Nanobody design against Bacillota RNA polymerase subunit sigma-70

Target sequence: MRKVDKGVIKDEKSIIKDDLIAQLAIKGATQKFYISLVDDYVSLWQIKNNLIEDIEKRGVSVEYNNGGGQKGYKKNDSIAELNKTNAQMLKILSELGLRGADIKSCDIDDEL

Starting nanobody: DVQLVESGGGSVQAGGSLRLSCAASGKTSDFDVYGWFRQAPGKEREGVAAGVRNQPFTYYADSVKGRFTVSLDNAENTVYLQMNSLKPEDTALYYCAALNFSPTEESPDGVNYYWGQGTQVTVSS

Here is the predicted structure of the unmutated complex.
Amino acid sequence: MRKVDKGVIKDEKSIIKDDLIAQLAIKGATQKFYISLVDDYVSLWQIKNNLIEDIEKRGVSVEYNNGGGQKGYKKNDSIAELNKTNAQMLKILSELGLRGADIKSCDIDDEL
Amino acid sequence: DVQLVESGGGSVQAGGSLRLSCAASGKTSDFDVYGWFRQAPGKEREGVAAGVRNQPFTYYADSVKGRFTVSLDNAENTVYLQMNSLKPEDTALYYCAALNFSPTEESPDGVNYYWGQGTQVTVSS
């Protein structure tokens, strides 16, 4: 599982986009509609990582105050949003006919 | 501003091998996605193999998996396609391609294809 920081996110965004485009190029699916879906996927990937960071920082249960000095705990809202974001990312991959960024480097155990 | 020049095409009997080369020059830092496409007479151009610069990710059309290998020599800016176990249906004009995502008026969808002129591969039975 990869930790997210701002510098790594920018590099990883470019890598993920390049990877998706390489797969789409083989399928002949690089028309604007498909590229827009790739951009949406990458944007959601960024949102997903920000939500993961919030959960790591605040935890799954967060304190709240009812304004009268009463305190309680509630589920971190980022958990529900993370689930929704991940679901949308999977829908985009399905629309592209792809299965995530799980990339097999063609097992080129070729002789050097 | 990327120029691509293919070489290595020719005629070979079925079961043989060929190695295509594609020398890239100009603003080669402008692309990270590279690949090979082919077009047989009367058919549309189709993707054959693609990869990403500095990444181990390579992808192939189902019809060539296990037989073809694409690679990039970063130091020489040269894309290769090793073609083994060639079949008559691999006969086509093979094009090297580089893809770039610079927004331009010439590329309204944000993807720029840089193409070579192609090299002919003919596989006889």
């Amino acid at each position: 599982m990869r930790k997210v920081d701002k510098g790594v996110i920018k590099d990883e965004k470019s890598i993920i986009k390049d990877d998706l485009i390489a797969q789409l190029a083989i399928k002949g699916a690089t028309q604007k509609f498909y590229i827009s879906l790739v951009d949406d996927y990458v944007s959601l990937w960024q949102i997903k990582n920000n939500l993961i960071e919030d959960i790591e920082k605040r935890g799954v249960s967060v304190e709240y105050n009812n304004g009268g000095g009463q305190k309680g705990y509630k589920k971190n809202d980022s958990i529900a949003e993370l689930n929704k974001t991940n679901a949308q990312m999977l829908k985009i991959l399905s629309e592209l006919g792809l299965r995530g960024a799980d990339i097999k480097s063609c097992d080129i155990d070729d002789e050097l | 501003d990327v120029q691509l020049v293919e070489s290595g095409g020719g005629s070979v009997q079925a079961g043989g091998s060929l190695r295509l080369s594609c020398a890239a020059s100009g603003k080669t830092s402008d692309f990270d996605v590279y690949g090979w496409f082919r077009q047989a007479p009367g058919k549309e151009r189709e993707g054959v193999a693609a990869g990403v610069r500095n990444q181990p990710f390579t992808y192939y059309a189902d019809s060539v998996k296990g037989r073809f290998t694409v690679s990039l020599d970063n130091a020489e800016n040269t894309v290769y396609l090793q073609m083994n176990s060639l079949k008559p249906e691999d006969t086509a004009l093979y094009y090297c391609a580089a893809l770039n995502f610079s927004p331009t008026e010439e590329s309204p969808d944000g993807v720029n294809y840089y193409w070579g002129q192609g090299t002919q591969v003919t596989v006889s039975s």

The site comprises the target's helical residues I15, K17, D18, D19, I21, A22, Q23, A25, I26, K32 and I35, plus loop residues K10 and T30. All structures and binding effects here are computed, and none has been tested experimentally. Numbering runs sequentially along each chain, without an antibody scheme. Every change is to the nanobody and is compared with the parent sequence, the best design so far.

Trial 1. Y59 in CDR2 hydrogen-bonds to the target's D19 and lies against D19, A22 and Q23, while Y113 in CDR3 rests on and hydrogen-bonds to target T30. What does Y59L/Y113H do? Prediction: The variant scores far below the parent sequence, with no reliable pose. Shortening both tyrosines may remove two anchors at once.

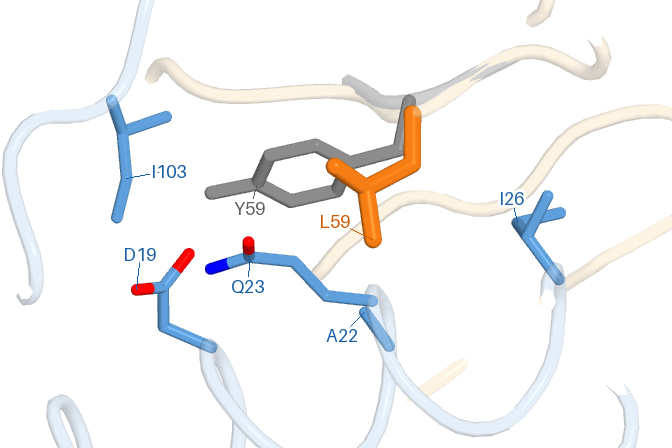
Y59L overlaid on the earlier pose near D19, A22 and Q23, with the old side chain gray, the new one orange and target residues blue. The close-ups each come from a single predicted structure, whose polar contacts are dashed; the text goes by what most predictions agree on, which may be fewer bonds.

Trial 2. Q55 in CDR2 contacts the target's I15, and V111 in CDR3 contacts its I35. How does Q55N/V111Y/Y113R fare? Prediction: The modelled interface deteriorates. In a shifted pose, Y111 still meets I35 and R113 hydrogen-bonds to T30, but packing on T30 and D19 is lost and N55 only grazes I15. New salt bridges from D32 and D109 to target K10 and K32 apparently cannot compensate.

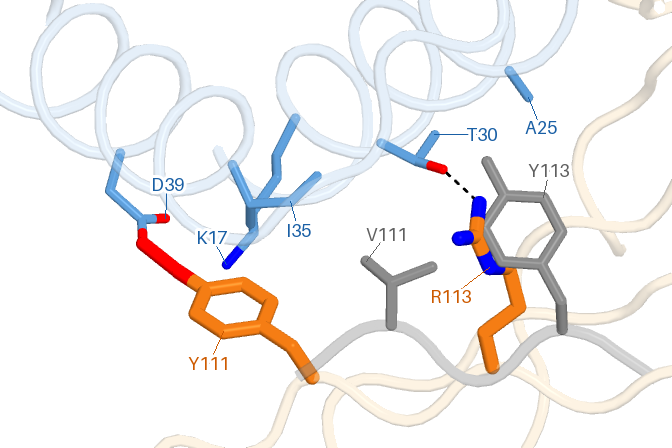
V111Y/Y113R with target T30 and I35.

Trial 3. V52 in CDR2 sits against the target's D18, and Y113 holds its T30. What follows from V52L/Y113F? Prediction: Modelled binding is much weaker, and no dependable pose emerges. Leucine may crowd the helix, and phenylalanine lacks the hydroxyl for hydrogen bonding; either could be responsible.

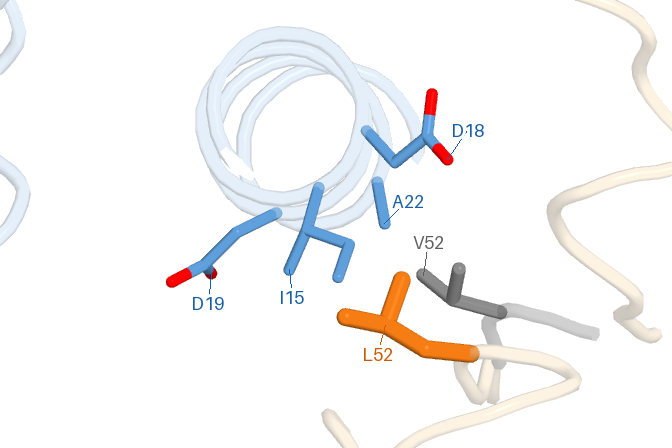
V52L with target I15, D18, D19 and A22.

Trial 4. In CDR3, F101 lies on the target's K17 and I21, and D109 on its K32. What is the effect of F101L/D109T? Prediction: The modelled interface improves, and both changes carry forward. L101 meets target D18 and I21, T109 brushes K32 and I35, and the pose shifts, with the nanobody's D32 forming a salt bridge to K10. A smaller hydrophobic side chain may fit the helix better, though neither change is tested alone.

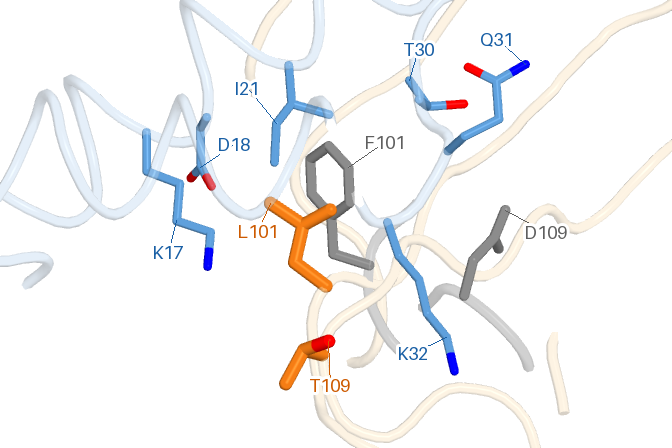
F101L/D109T with target K17, D18, I21 and K32.

Trial 5. V33 in CDR1 contacts the target's D18 and A22, whereas F57 in CDR2 and E106 in CDR3 have no lasting partners. How does V33I/F57N/E106S compare? Prediction: It is superior by the score and becomes the parent sequence. The pose moves, I33 adds target I21 to its contacts, N57 grazes D19, and S106 stays clear. Isoleucine's extra carbon plausibly fills space against the helix, but the gain belongs to the three changes together.

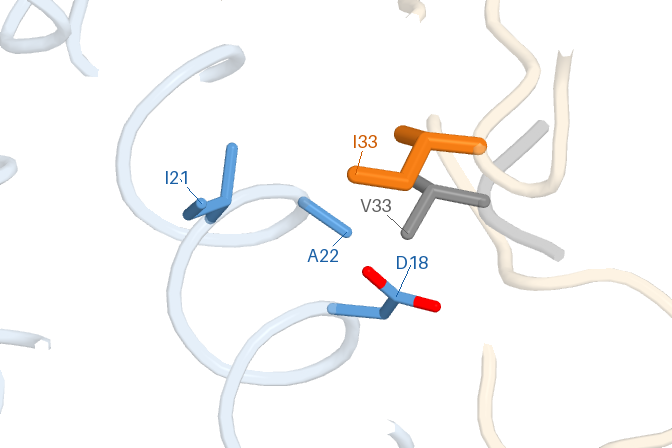
V33I with target D18, I21 and A22.

Trial 6. V52 rests on the target's D18, and L99 in CDR3 lightly touches its I21 and A25. What happens with V52R/L99F? Prediction: The variant falls far below the parent sequence and has no trustworthy pose. Arginine could in principle pair with D18, but, like leucine, it may be too large here. The bulkier F99 could also contribute.

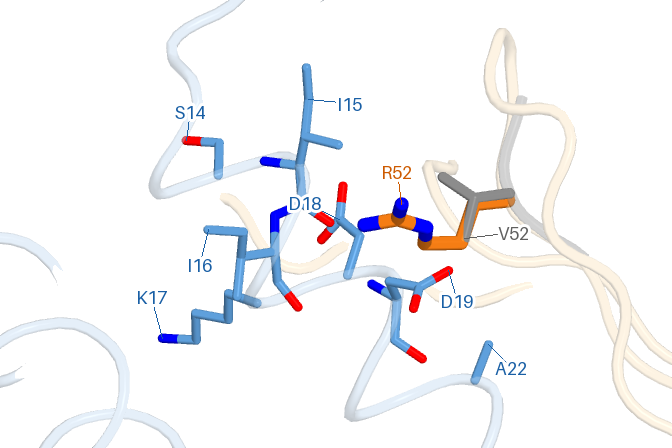
V52R overlaid on the earlier pose near target I15, D18 and D19.

Trial 7. Y59 hydrogen-bonds to the target's D19 and contacts Q23, while T109 skims its K32. What does Y59F/T109I bring? Prediction: The score is essentially level, so the parent sequence stays. F59 covers D19, A22 and Q23, and I109 still only skims K32. The nanobody's Q55 and N57 gain hydrogen bonds to D19, and Q55 another to the I15 backbone, perhaps offsetting the missing hydroxyl.

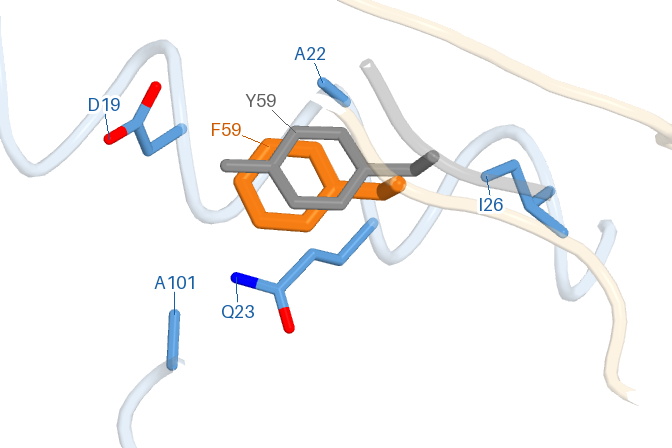
Y59F with target D19, A22, Q23 and I26.

Trial 8. I33 contacts the target's D18, I21 and A22, L101 now its K17 and I21, and Y113 its T30. How does I33L/L101W/Y113F perform? Prediction: Computed binding is much weaker. L33 keeps the same partners in a shifted pose, but W101 loses I21 and F113 touches T30 without a hydrogen bond. Those two losses are plausible causes.

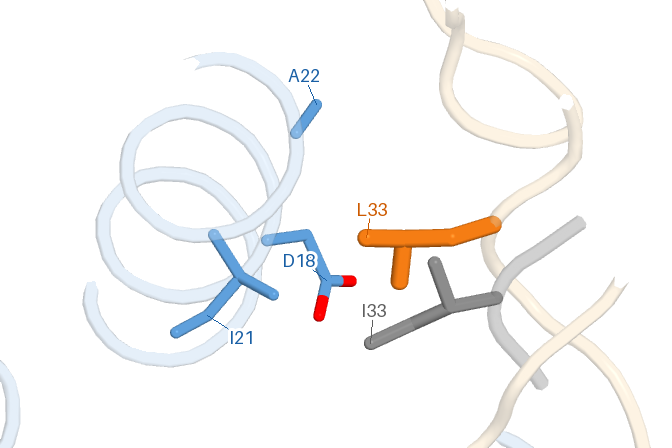
I33L with target D18, I21 and A22.

Trial 9. N54 in CDR2 has no stable contact, and T104 in CDR3 just reaches the target's K17. What comes of N54G/T104S? Prediction: The variant scores about the same and is not kept. Neither new residue engages the target steadily, suggesting that these positions contribute little.

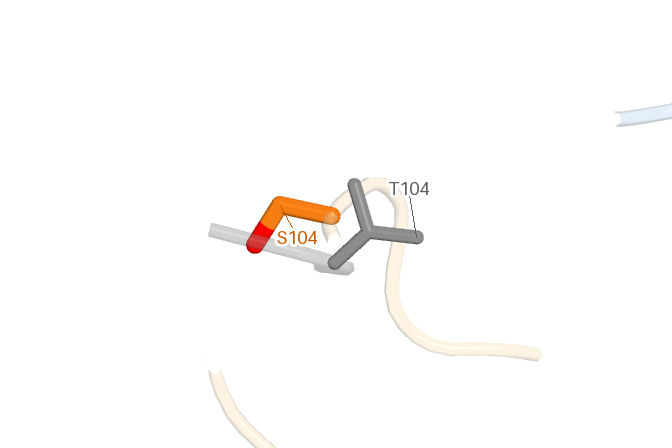
T104S, with the earlier nanobody overlaid on the new pose and no target residue near enough to draw.

Trial 10. A50 in CDR2 nestles against the target's A22 and I26, Q55 against its I15, and L101 against its K17 and I21. What does A50N/Q55T/L101K do? Prediction: It is far inferior by the score, and its placement is unresolved. Asparagine probably suits the nonpolar patch poorly, and lysine would bring positive charge beside K17.

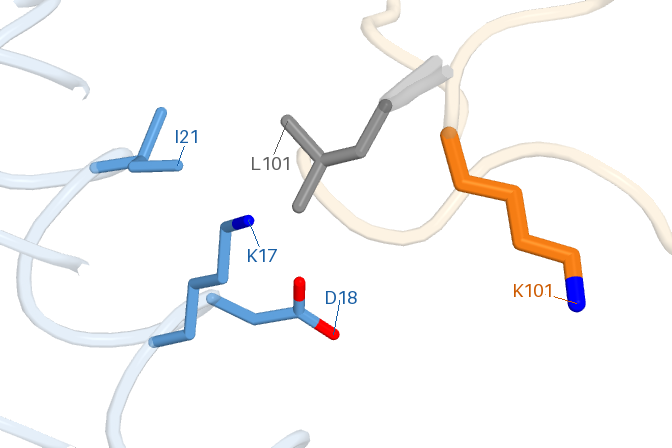
L101K overlaid on the earlier pose near target K17, D18 and I21.

Trial 11. P108 in CDR3 grazes the target's I35, and Y113 both covers and hydrogen-bonds to its T30. How does P108L/Y113K fare? Prediction: The variant scores below the parent sequence. The pose shifts, L108 has no steady partner, and K113 keeps only the hydrogen bond. As with arginine, that bond alone seems not to replace tyrosine, although losing proline may also loosen the loop.

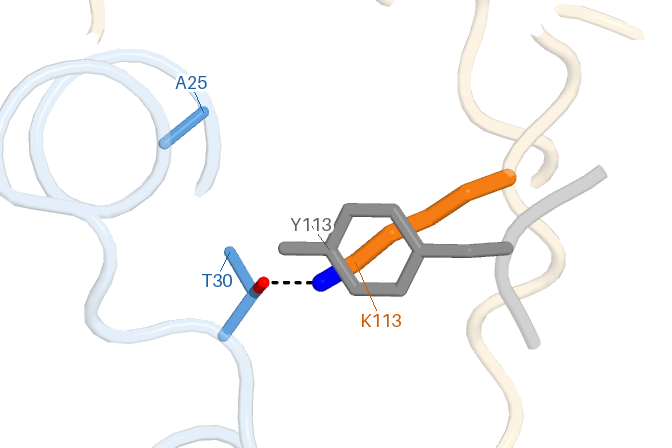
Y113K with target A25 and T30.

Trial 12. Q55 contacts the target's I15, L99 brushes its I21 and A25, and V111 meets its I35. What results from Q55Y/L99V/V111L? Prediction: The modelled interface deteriorates sharply. Y55 adds D19 and L111 adds I21, but V99 loses contact and the nanobody's Y113 no longer packs against T30. The larger side chains may push the nanobody into this altered pose.

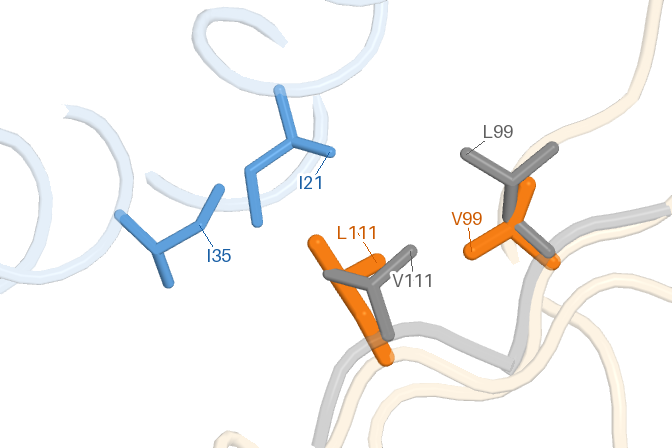
V111L/L99V with target I21 and I35, the earlier nanobody overlaid on the new pose.

Trial 13. D32 in CDR1 pairs with the target's K10 but sits near its like-charged D18; Q55 contacts target I15, and P108 grazes I35. What about D32E/Q55L/P108Y? Prediction: Modelled binding is practically unchanged, and the parent sequence stands. E32 retains both the salt bridge and the acidic neighbor, L55 stays on I15, and Y108 reaches target D39. These positions appear to allow some variety.

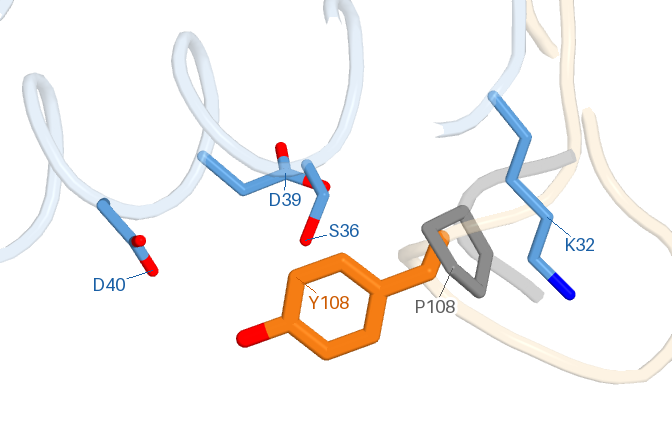
P108Y with target K32, S36, D39 and D40.

Trial 14. Y59 engages the target's D19 and Q23, L99 skims its I21 and A25, and Y113 holds its T30. How does Y59P/L99F/Y113M compare? Prediction: It scores far lower. In a shifted pose, P59 contacts A22, Q23 and I26 but leaves D19, F99 meets A25, and M113 scarcely reaches T30. Losing both aromatic rings and their hydrogen bonds probably outweighs the new contacts.

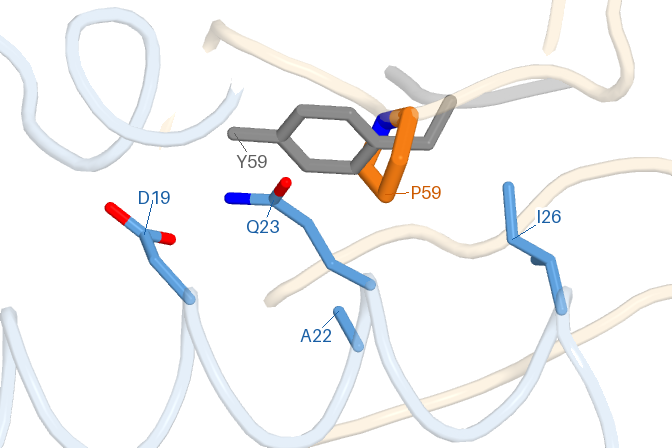
Y59P with target D19, A22, Q23 and I26.

Trial 15. I33 lies against the target's D18, I21 and A22, and V111 against its I35. What follows from I33E/V111A? Prediction: Computed binding is far weaker, with no credible pose. Glutamate would put negative charge beside D18 and nonpolar residues, while alanine may be too short to reach I35.

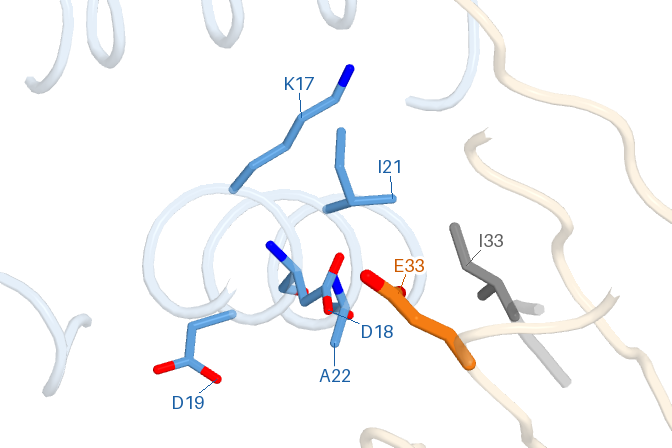
I33E with target D18, I21 and A22.

Trial 16. T104 barely meets the target's K17, and Y113 rests on and hydrogen-bonds to its T30. What does T104N/Y113Q do? Prediction: The variant is markedly inferior by the score. The pose shifts, N104 has no lasting contact, and Q113 only brushes T30. Since position 104 tolerates serine in trial 9, losing the tyrosine is the likelier cause.

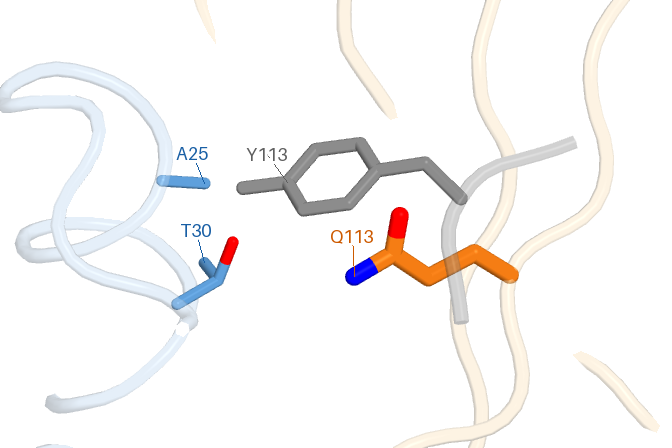
Y113Q with target A25 and T30.

The best design comes from trial 5 and carries V33I/F57N/F101L/E106S/D109T. It scores above the starting nanobody, and its predicted interface is moderately confident.

Final sequence: DVQLVESGGGSVQAGGSLRLSCAASGKTSDFDIYGWFRQAPGKEREGVAAGVRNQPNTYYADSVKGRFTVSLDNAENTVYLQMNSLKPEDTALYYCAALNLSPTESSPTGVNYYWGQGTQVTVSS

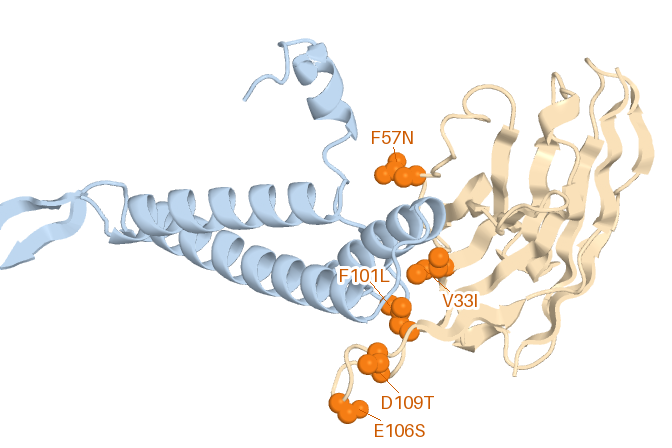
The final complex, with the target pale blue, the nanobody pale orange and side chains that differ from the start as orange spheres.

The predictions favor compact nonpolar side chains against the target's helices: I33 and L101 around I21, A50 on A22 and I26, V52 on D18, and V111 on I35, with the unchanged framework residue F37 on A25. They favor tyrosine at 113, which both packs against and hydrogen-bonds to T30; every variant replacing it scores lower. Position 59 appears to need an aromatic ring by D19 and Q23, though its hydroxyl may be dispensable. An acidic residue at 32 can pair with target K10, and glutamine or leucine at 55 can cover I15.

The same predictions argue against enlarging positions 50, 52 or 111, replacing L99, or placing charge at 33 or 101. Because every trial combines changes, these position-by-position preferences remain inferences.